Editing an antibody Fv against HypA

The target is the hydrogenase maturation nickel metallochaperone HypA from Hadesarchaea archaeon.

Target sequence: MHEVKLVKELVEKALNIVKENQAKRVKKIFVKIGANSHLTPENFSHLFKEFSKATILEPAEIVISPAQEEGLILESLEMEI

Starting Fv: VH: EVQLQQSGAELVRPGASVKLSCTASGFTLTDSYMHWVKQRPEQGLEWIGRIWPGSGSTRYAPKFQDKATITADTSSNTAYLQLSSLTSEDTAVYYCTRGDGVRLDYLDYWGQGTTLTVSS VL: DIQMTQTTSSLSASLGDRVTISCRASQDVIIKLNWYQQKPDGTVKLLIYYADDLQSGVPSRFSGSGSGTDYSLTISNLEQEDIATYFCQQIRSYPLTFGGGTKVEIK

The predicted pose of the binder on its target:
């Protein structure tokens, strides 16, 4: 399923950033979803919760905003080192 | 290099308790979940539970809730599995395995296994 | 609980064969499925995670596929060192559960 792989890859990208920075905690995750995307904020949140379970991302707050581009973009992470 | 070194084989009597150990090297135990898995011949692999050594938080499969106790000693970088009221059904090989530091249910490194034999 | 089923418990194949091992989940595991190799000496290694992602250091002749409830592991060119038992495992929900295993032997 295309949406499942998209959200899984976003979570993996975030986890790699956390690992590279040796962060101890992730506070917020900022994500943009394209206006014409088949991926709704609700469906994204559901899938994100599934792929962030039992990861350092699980307790983080997810902040979703619209984008003019298509697709799913990891904008930034708010971390504690 | 990540390694998990498990304690040696155990031969115990029914009704006794046993405590198996798993010592980590190459990573700090508090950065991961430590999982335990049971394997009996012809029955495959069964997940027992896991501990987050940083908090002491545990989760168990329902089948093992009253059988197993998972603990950790962060000063020795060692996780433990205690099994109580042993019966022949507890005869198995027991593996410890770690969750990756950011992906805590990825079982990427496994110990060599400890054979437990429960015999009268 | 999510039950994992590997209906083939044992198979025999020749060196060089393409081998496919199946795994079925009792409910959707949304590609949260891993494959493990257990050698005859008891050594266990992670081969595949998230259904089709190859773990570092695993030979490229191993591949995974599937979605939903149906998954498979493929060995494209069976080698002597691939004699082992292969287990699938879902990591979607606790308790984590394994398939019953598929033992691969050489004819």
């Amino acid at each position: 399923m295309h949406e499942v792989k998209l959200v899984k890859e976003l979570v993996e990208k975030a986890l790699n950033i956390v690992k590279e920075n040796q962060a101890k905690r992730v506070k917020k995750i900022f994500v943009k979803i394209g206006a014409n995307s088949h991926l709704t904020p609700e469906n994204f949140s559901h899938l994100f919760k599934e792929f962030s379970k039992a990861t350092i991302l699980e307790p983080a707050e997810i902040v979703i905003s619209p984008a003019q581009e298509e697709g799913l973009i990891l904008e930034s992470l708010e971390m504690e080192i | 290099e990540v390694q998990l070194q498990q304690s040696g084989a155990e031969l115990v009597r029914p009704g006794a308790s046993v405590k198996l150990s798993c010592t980590a090297s190459g990573f700090t135990l508090t950065d991961s979940y430590m999982h335990w898995v049971k394997q009996r011949p012809e029955q495959g692999l069964e997940w027992i539970g896991r501990i987050w050594p940083g908090s002491g938080s545990t989760r168990y499969a329902p089948k093992f809730q009253d059988k197993a106790t998972i603990t950790a000693d962060t000063s020795s970088n060692t996780a433990y599995l205690q099994l109580s009221s042993l019966t022949s059904e507890d005869t198995a090989v027991y593996y410890c395995t770690r969750g990756d530091g950011v992906r805590l249910d990825y079982l990427d490194y496994w110990g060599q296994g400890t054979t437990l034999t429960v015999s009268s | 609980d999510i039950q994992m089923t590997q209906t083939t418990s044992s198979l025999s194949a020749s060196l060089g064969d393409r081998v496919t091992i199946s795994c079925r989940a009792s409910q959707d595991v949304i590609i949260k499925l891993n494959w493990y190799q257990q050698k005859p000496d008891g050594t266990v290694k992670l081969l595949i995670y998230y259904a089709d992602d190859l773990q570092s250091g695993v030979p490229s002749r191993f591949s995974g596929s599937g979605s939903g409830t149906d998954y498979s592991l493929t060995i494209s060119n069976l080698e002597q060192e691939d004699i082992a038992t292969y287990f699938c495992q879902q990591i979607r929900s606790y308790p984590l559960t394994f398939g019953g295993g598929t033992k691969v032997e050489i004819k």

Every structure here is a computed model, and every effect on binding is predicted from those models rather than measured.

Step 1 changes heavy-chain Ser32 to Tyr and light-chain Ile31 to Leu, numbering sequentially along each chain. The predicted outcome for engagement of the target is an improvement, and this variant becomes the incumbent, the design on which further edits are made. In CDR-H1, neither serine nor tyrosine makes lasting contact with HypA. In CDR-L1, leucine rests against target Val4, Lys8 and Phe51, as isoleucine did. Nearby, target Lys8 gains a salt bridge with light-chain Asp52 and a backbone hydrogen bond with light-chain Tyr50, while target Phe51 loses some packing. Leucine's different branching may let its neighbours settle differently, but neither edit can be credited alone.

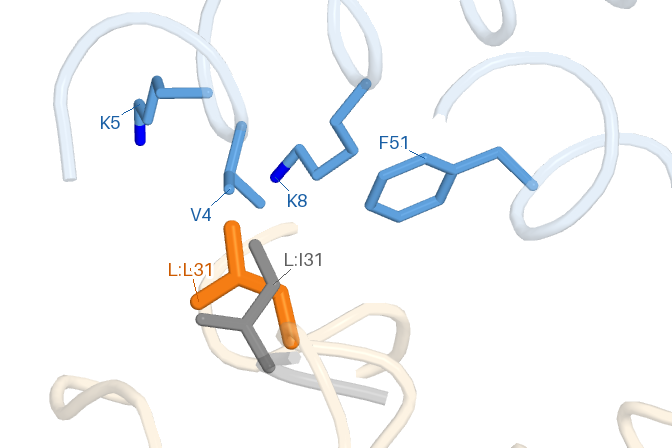
Light-chain Ile31 to Leu, with the old side chain gray, the new one orange, and target Val4, Lys5, Lys8 and Phe51 blue. The close-ups each come from a single predicted structure, whose polar contacts are dashed; a bond that most other predictions lack is treated as absent in the text.

Step 2 examines light-chain Tyr49 to Arg, and predicted binding is about level with the incumbent, which stays. This framework tyrosine only grazes target Glu12, whereas arginine forms a salt bridge with it. The attraction may just repay the cost of stripping water from both charges.

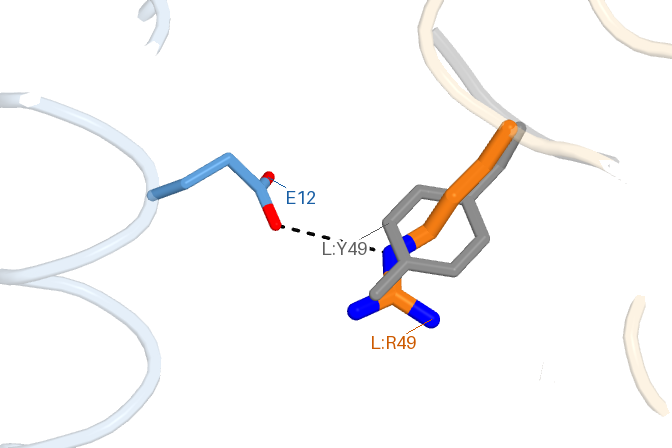
Light-chain Tyr49 to Arg beside target Glu12.

When step 3 introduces heavy-chain Asp100 to Tyr and Gly101 to Leu, predicted binding declines sharply, and both edits are dropped. In the incumbent's CDR-H3, the aspartate pairs with target Lys19 and the glycine brushes target Ile56. The variant cannot be placed reliably, so its contacts are unknown. Removing the charge and crowding a flexible glycine position are both plausible causes.

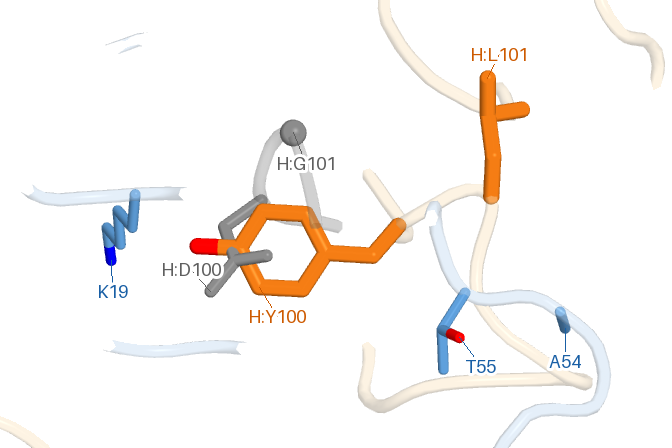
Heavy-chain Asp100 to Tyr and Gly101 to Leu, overlaid on the earlier pose, with target Lys19, Ala54 and Thr55.

In step 4, the predicted outcome of heavy-chain Arg103 to His is a large loss, so arginine stays. From CDR-H3, it forms a salt bridge with target Glu12, lies against Leu15 and hydrogen-bonds to Asn16. Histidine keeps the packing but offers target Glu12 only a hydrogen bond and misses Asn16. Arginine's length and charge appear to suit this helix, despite the positive target Lys19 nearby.

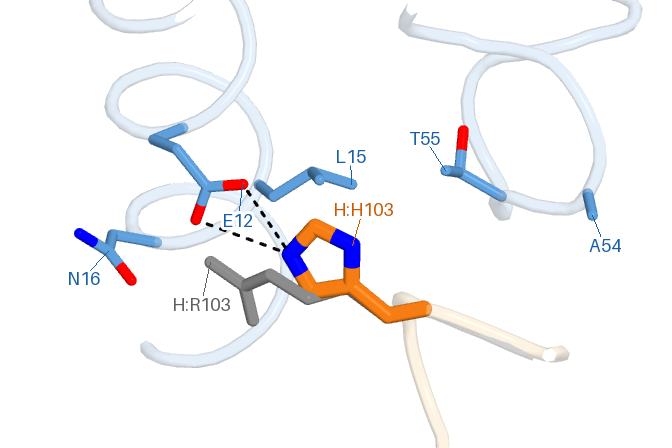
Heavy-chain Arg103 to His with target Glu12, Leu15, Asn16, Ala54 and Thr55.

Step 5 tests light-chain Tyr50 to Arg, and the result is a large predicted loss relative to the incumbent, which is retained. This CDR-L2 tyrosine lies against target Lys8 and Glu12. Arginine keeps the Lys8 contacts, forms a salt bridge with Glu12 and hydrogen-bonds to the backbone of target Phe51. However, the Fv shifts on the target, and heavy-chain Asp105 loses its packing against target Ala54. In this design, the rearrangement may cost more than the new bonds return.

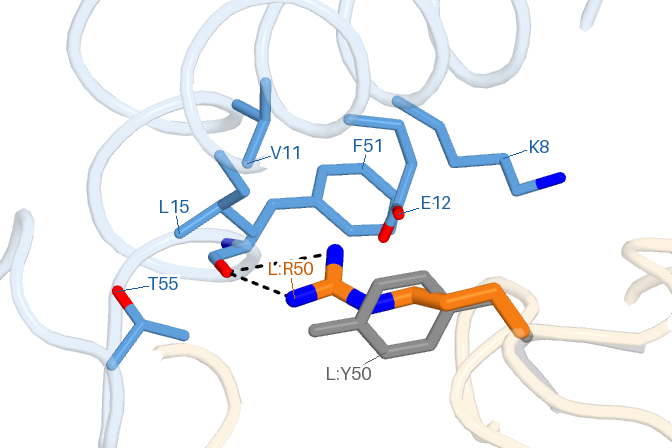
Light-chain Tyr50 to Arg with target Lys8, Val11, Glu12, Leu15, Phe51 and Thr55.

When step 6 brings in heavy-chain Tyr106 to Arg and light-chain Lys32 to Arg, modelled binding falls steeply, and neither is kept. The CDR-H3 tyrosine only skims target Lys19, while the CDR-L1 lysine rests on target Glu50 and Phe51 and hydrogen-bonds to the Glu50 backbone. The variant has no dependable bound arrangement. One arginine might repel target Lys19, or the other might fit poorly where the slimmer lysine sat.

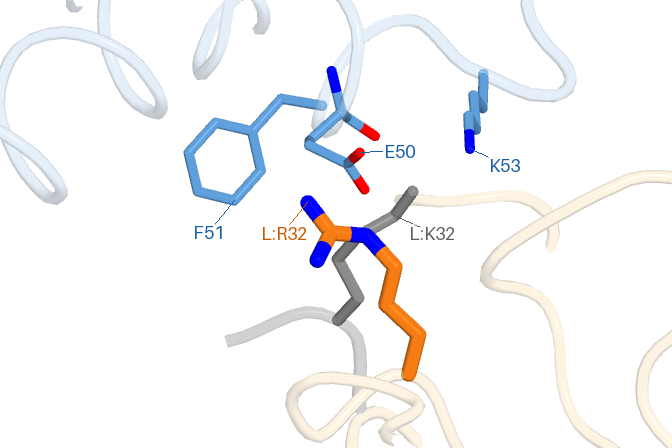
Light-chain Lys32 to Arg with target Glu50, Phe51 and Lys53.

Step 7 combines heavy-chain Val102 to Trp with light-chain Asp52 to Phe. The predicted outcome is a large loss, and the pair is discarded. The CDR-H3 valine nestles among target Leu15, Val18, Lys19 and Ile56, its backbone hydrogen-bonded to that of Ile56. The CDR-L2 aspartate pairs with target Lys5 and Lys8. The variant's placement is too uncertain to interpret, but tryptophan may overfill the valine's space, and phenylalanine cannot make salt bridges.

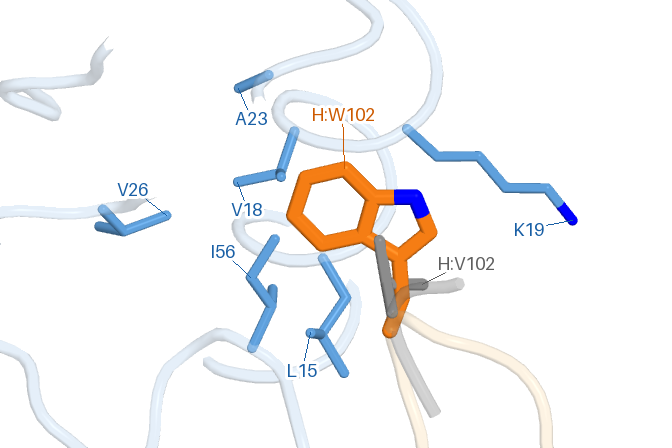
Heavy-chain Val102 to Trp, overlaid on the earlier pose, with target Leu15, Val18, Lys19, Ala23, Val26 and Ile56.

Step 8 examines light-chain Leu31 to Val with light-chain Asp52 to Ala, and computed binding is far below that of the incumbent, which stands. Valine still touches target Lys8 and Phe51 but no longer reaches Val4, and alanine gives up the salt bridges to target Lys5 and Lys8. Either shortening could be responsible, and new contacts from light-chain Ile30 and Tyr50 apparently do not compensate.

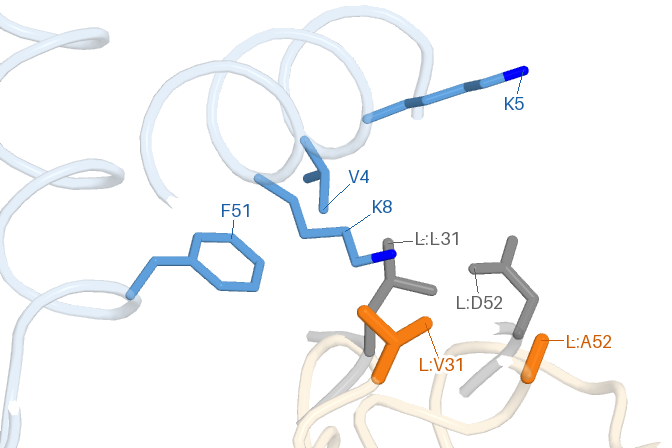
Light-chain Leu31 to Val and Asp52 to Ala with target Val4, Lys5, Lys8 and Phe51.

When heavy-chain Tyr33 to Glu is introduced in step 9, predicted binding drops sharply, so tyrosine remains. This CDR-H1 residue makes only glancing contact with target Ala54, and the variant cannot be positioned with confidence. The contacts do not explain so large an effect, though the ring may support the neighbouring loops.

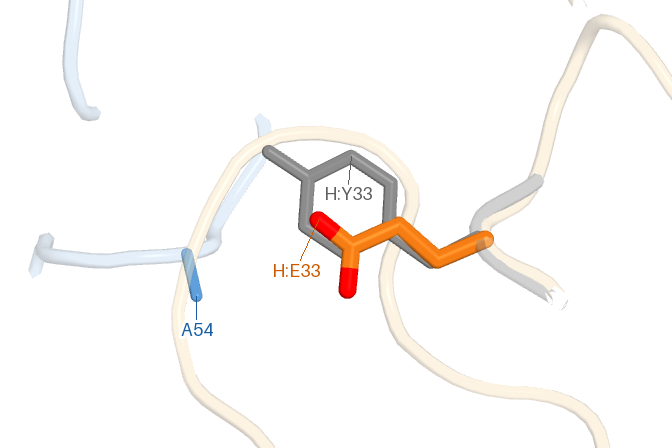
Heavy-chain Tyr33 to Glu, overlaid on the earlier pose, near target Ala54.

In step 10, the predicted outcome of heavy-chain Leu104 to Tyr is an improvement, and the edit joins the incumbent. At this CDR-H3 position, both residues lie against target Ala54 and share a backbone-to-backbone hydrogen bond with it. Tyrosine also covers target Thr55 and Ile56. Its broad ring probably fits this target loop more fully, outweighing the packing lost between heavy-chain Asp105 and target Ala54.

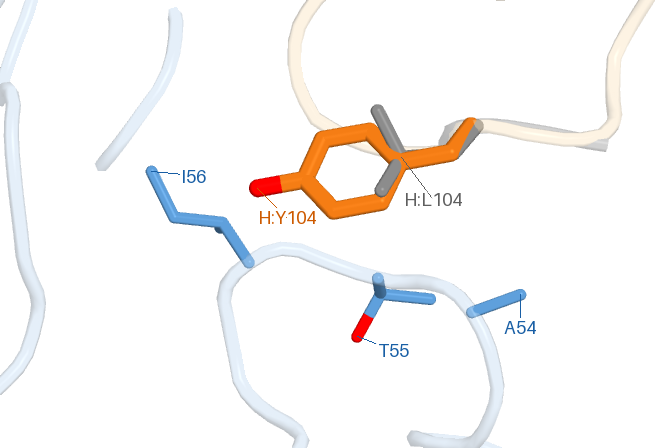
Heavy-chain Leu104 to Tyr with target Ala54, Thr55 and Ile56.

Step 11 tests heavy-chain Tyr104 to Pro with light-chain Arg92 to Tyr, and the result is a predicted loss, leaving the incumbent in place. Proline, which has no backbone amide hydrogen, touches only target Ala54 and loses the hydrogen bond to it. In CDR-L3, tyrosine replaces a salt bridge to target Glu50 with a hydrogen bond. The reduced hold on the target loop is a likely cause, although the edits are not separated.

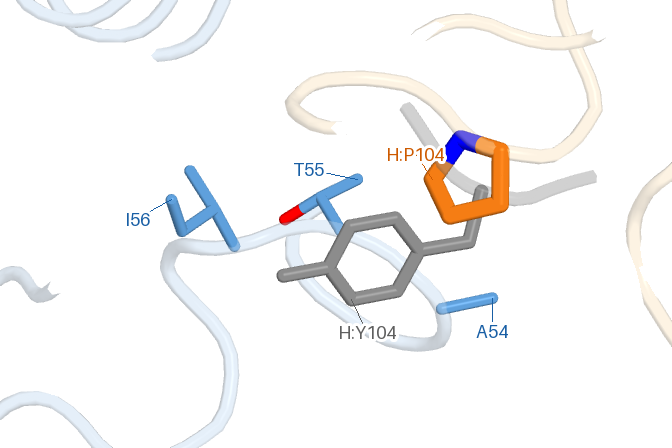
Heavy-chain Tyr104 to Pro with target Ala54, Thr55 and Ile56.

When step 12 introduces heavy-chain Tyr104 to Glu and light-chain Ile30 to Val, expected binding declines greatly, and both are set aside. Glutamate keeps the backbone bond and packing with target Ala54 but leaves Thr55 and Ile56 uncovered. In CDR-L1, valine retains contact with target Glu50 and adds Phe51. The valine cannot be ruled out, but the pattern suggests that a charged side chain is a poor substitute for the ring, even with the backbone bond intact.

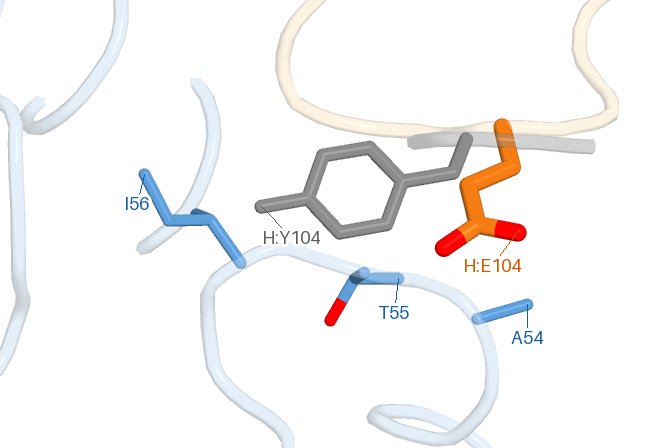
Heavy-chain Tyr104 to Glu with target Ala54, Thr55 and Ile56.

In step 13, the predicted outcome of heavy-chain Asp105 to Thr is essentially no change, and aspartate is retained. Both residues merely brush target Ala54, so this CDR-H3 side chain seems to contribute little directly.

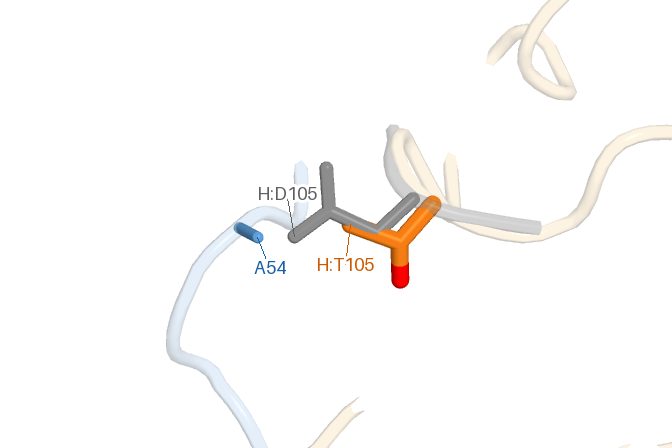
Heavy-chain Asp105 to Thr near target Ala54.

Step 14 examines light-chain Tyr50 to Arg in the present incumbent, and the predicted result is rough parity, so tyrosine stays. Both residues pack against target Lys8, Glu12 and Phe51 and hydrogen-bond to the Phe51 backbone. Arginine trades a backbone hydrogen bond with target Lys8 for a salt bridge with Glu12. The same edit was very costly in step 5, and the only sequence difference is heavy-chain Tyr104, which may steady the complex enough to tolerate it.

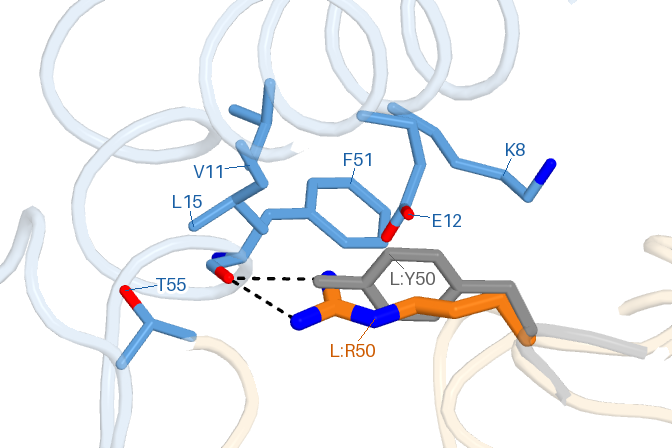
Light-chain Tyr50 to Arg among target Lys8, Val11, Glu12, Leu15, Phe51 and Thr55.

When heavy-chain Tyr106 to Leu is introduced in step 15, predicted binding improves, and the variant becomes the incumbent. The tyrosine at this point just grazes target Glu12, and leucine has no persistent target contact. The contacts therefore do not explain the gain, which might come from how CDR-H3 packs within the Fv.

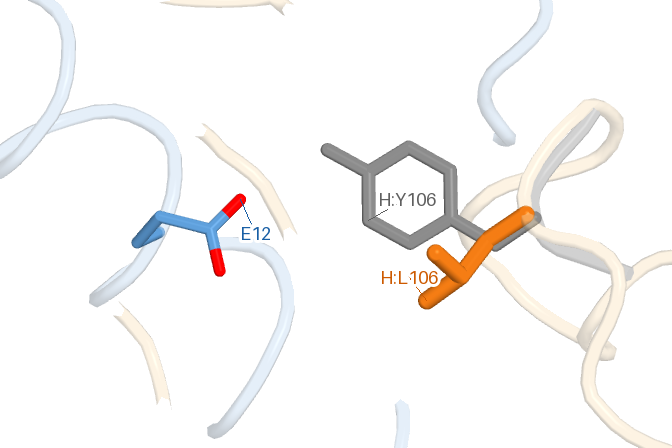
Heavy-chain Tyr106 to Leu with target Glu12.

In step 16, the predicted outcome of light-chain Arg92 to Asn is no appreciable change, and the incumbent stands. Arginine forms a salt bridge with target Glu50, which asparagine scarcely reaches. As in step 2, a salt bridge can appear in a model and yet seem to be worth little.

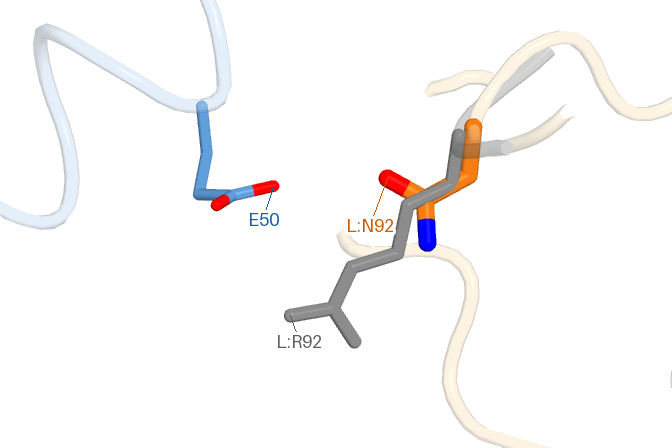
Light-chain Arg92 to Asn beside target Glu50.

The best design carries heavy-chain Ser32 to Tyr, Leu104 to Tyr and Tyr106 to Leu, together with light-chain Ile31 to Leu. It is predicted to bind far better than the starting Fv, and its interface is modelled with confidence.

Final Fv: VH: EVQLQQSGAELVRPGASVKLSCTASGFTLTDYYMHWVKQRPEQGLEWIGRIWPGSGSTRYAPKFQDKATITADTSSNTAYLQLSSLTSEDTAVYYCTRGDGVRYDLLDYWGQGTTLTVSS VL: DIQMTQTTSSLSASLGDRVTISCRASQDVILKLNWYQQKPDGTVKLLIYYADDLQSGVPSRFSGSGSGTDYSLTISNLEQEDIATYFCQQIRSYPLTFGGGTKVEIK

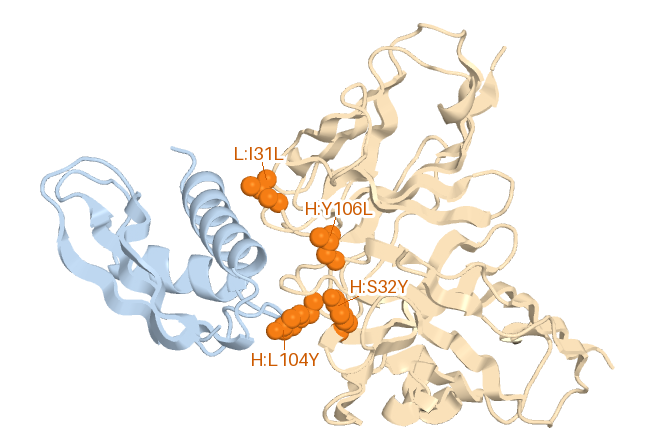
The whole final complex, with HypA pale blue, the Fv pale orange and the side chains that differ from the start as orange spheres.

The predictions favor a CDR-H3 that hydrogen-bonds to the backbone of target Ala54 and Ile56 while also reaching the adjacent helix. On the heavy chain, that means a broad aromatic Tyr104 across the target loop and a long, positive Arg103 for target Glu12, Leu15 and Asn16. Single edits support both, and also favor heavy-chain Tyr33 and Leu106 despite their scant contact. Paired edits suggest, less firmly, keeping heavy-chain Asp100 opposite target Lys19, followed by a small Gly101 and a compact, hydrophobic Val102.

On the light chain, paired edits likewise point to an aliphatic Leu31 long enough to reach target Val4, Lys32 against target Glu50 and Phe51, and an acidic Asp52 for target Lys5 and Lys8. Light-chain Tyr50 is the safer choice at its position, since tolerance of arginine depends on the rest of the design. There appears to be some freedom at light-chain positions 49 and 92 and heavy-chain position 105. The predictions disfavor designs that add bulk at heavy-chain positions 100 to 102, put proline or glutamate at heavy-chain position 104, or remove the acids facing the target's lysines, and they do not reward an extra salt bridge to target Glu12 for its own sake.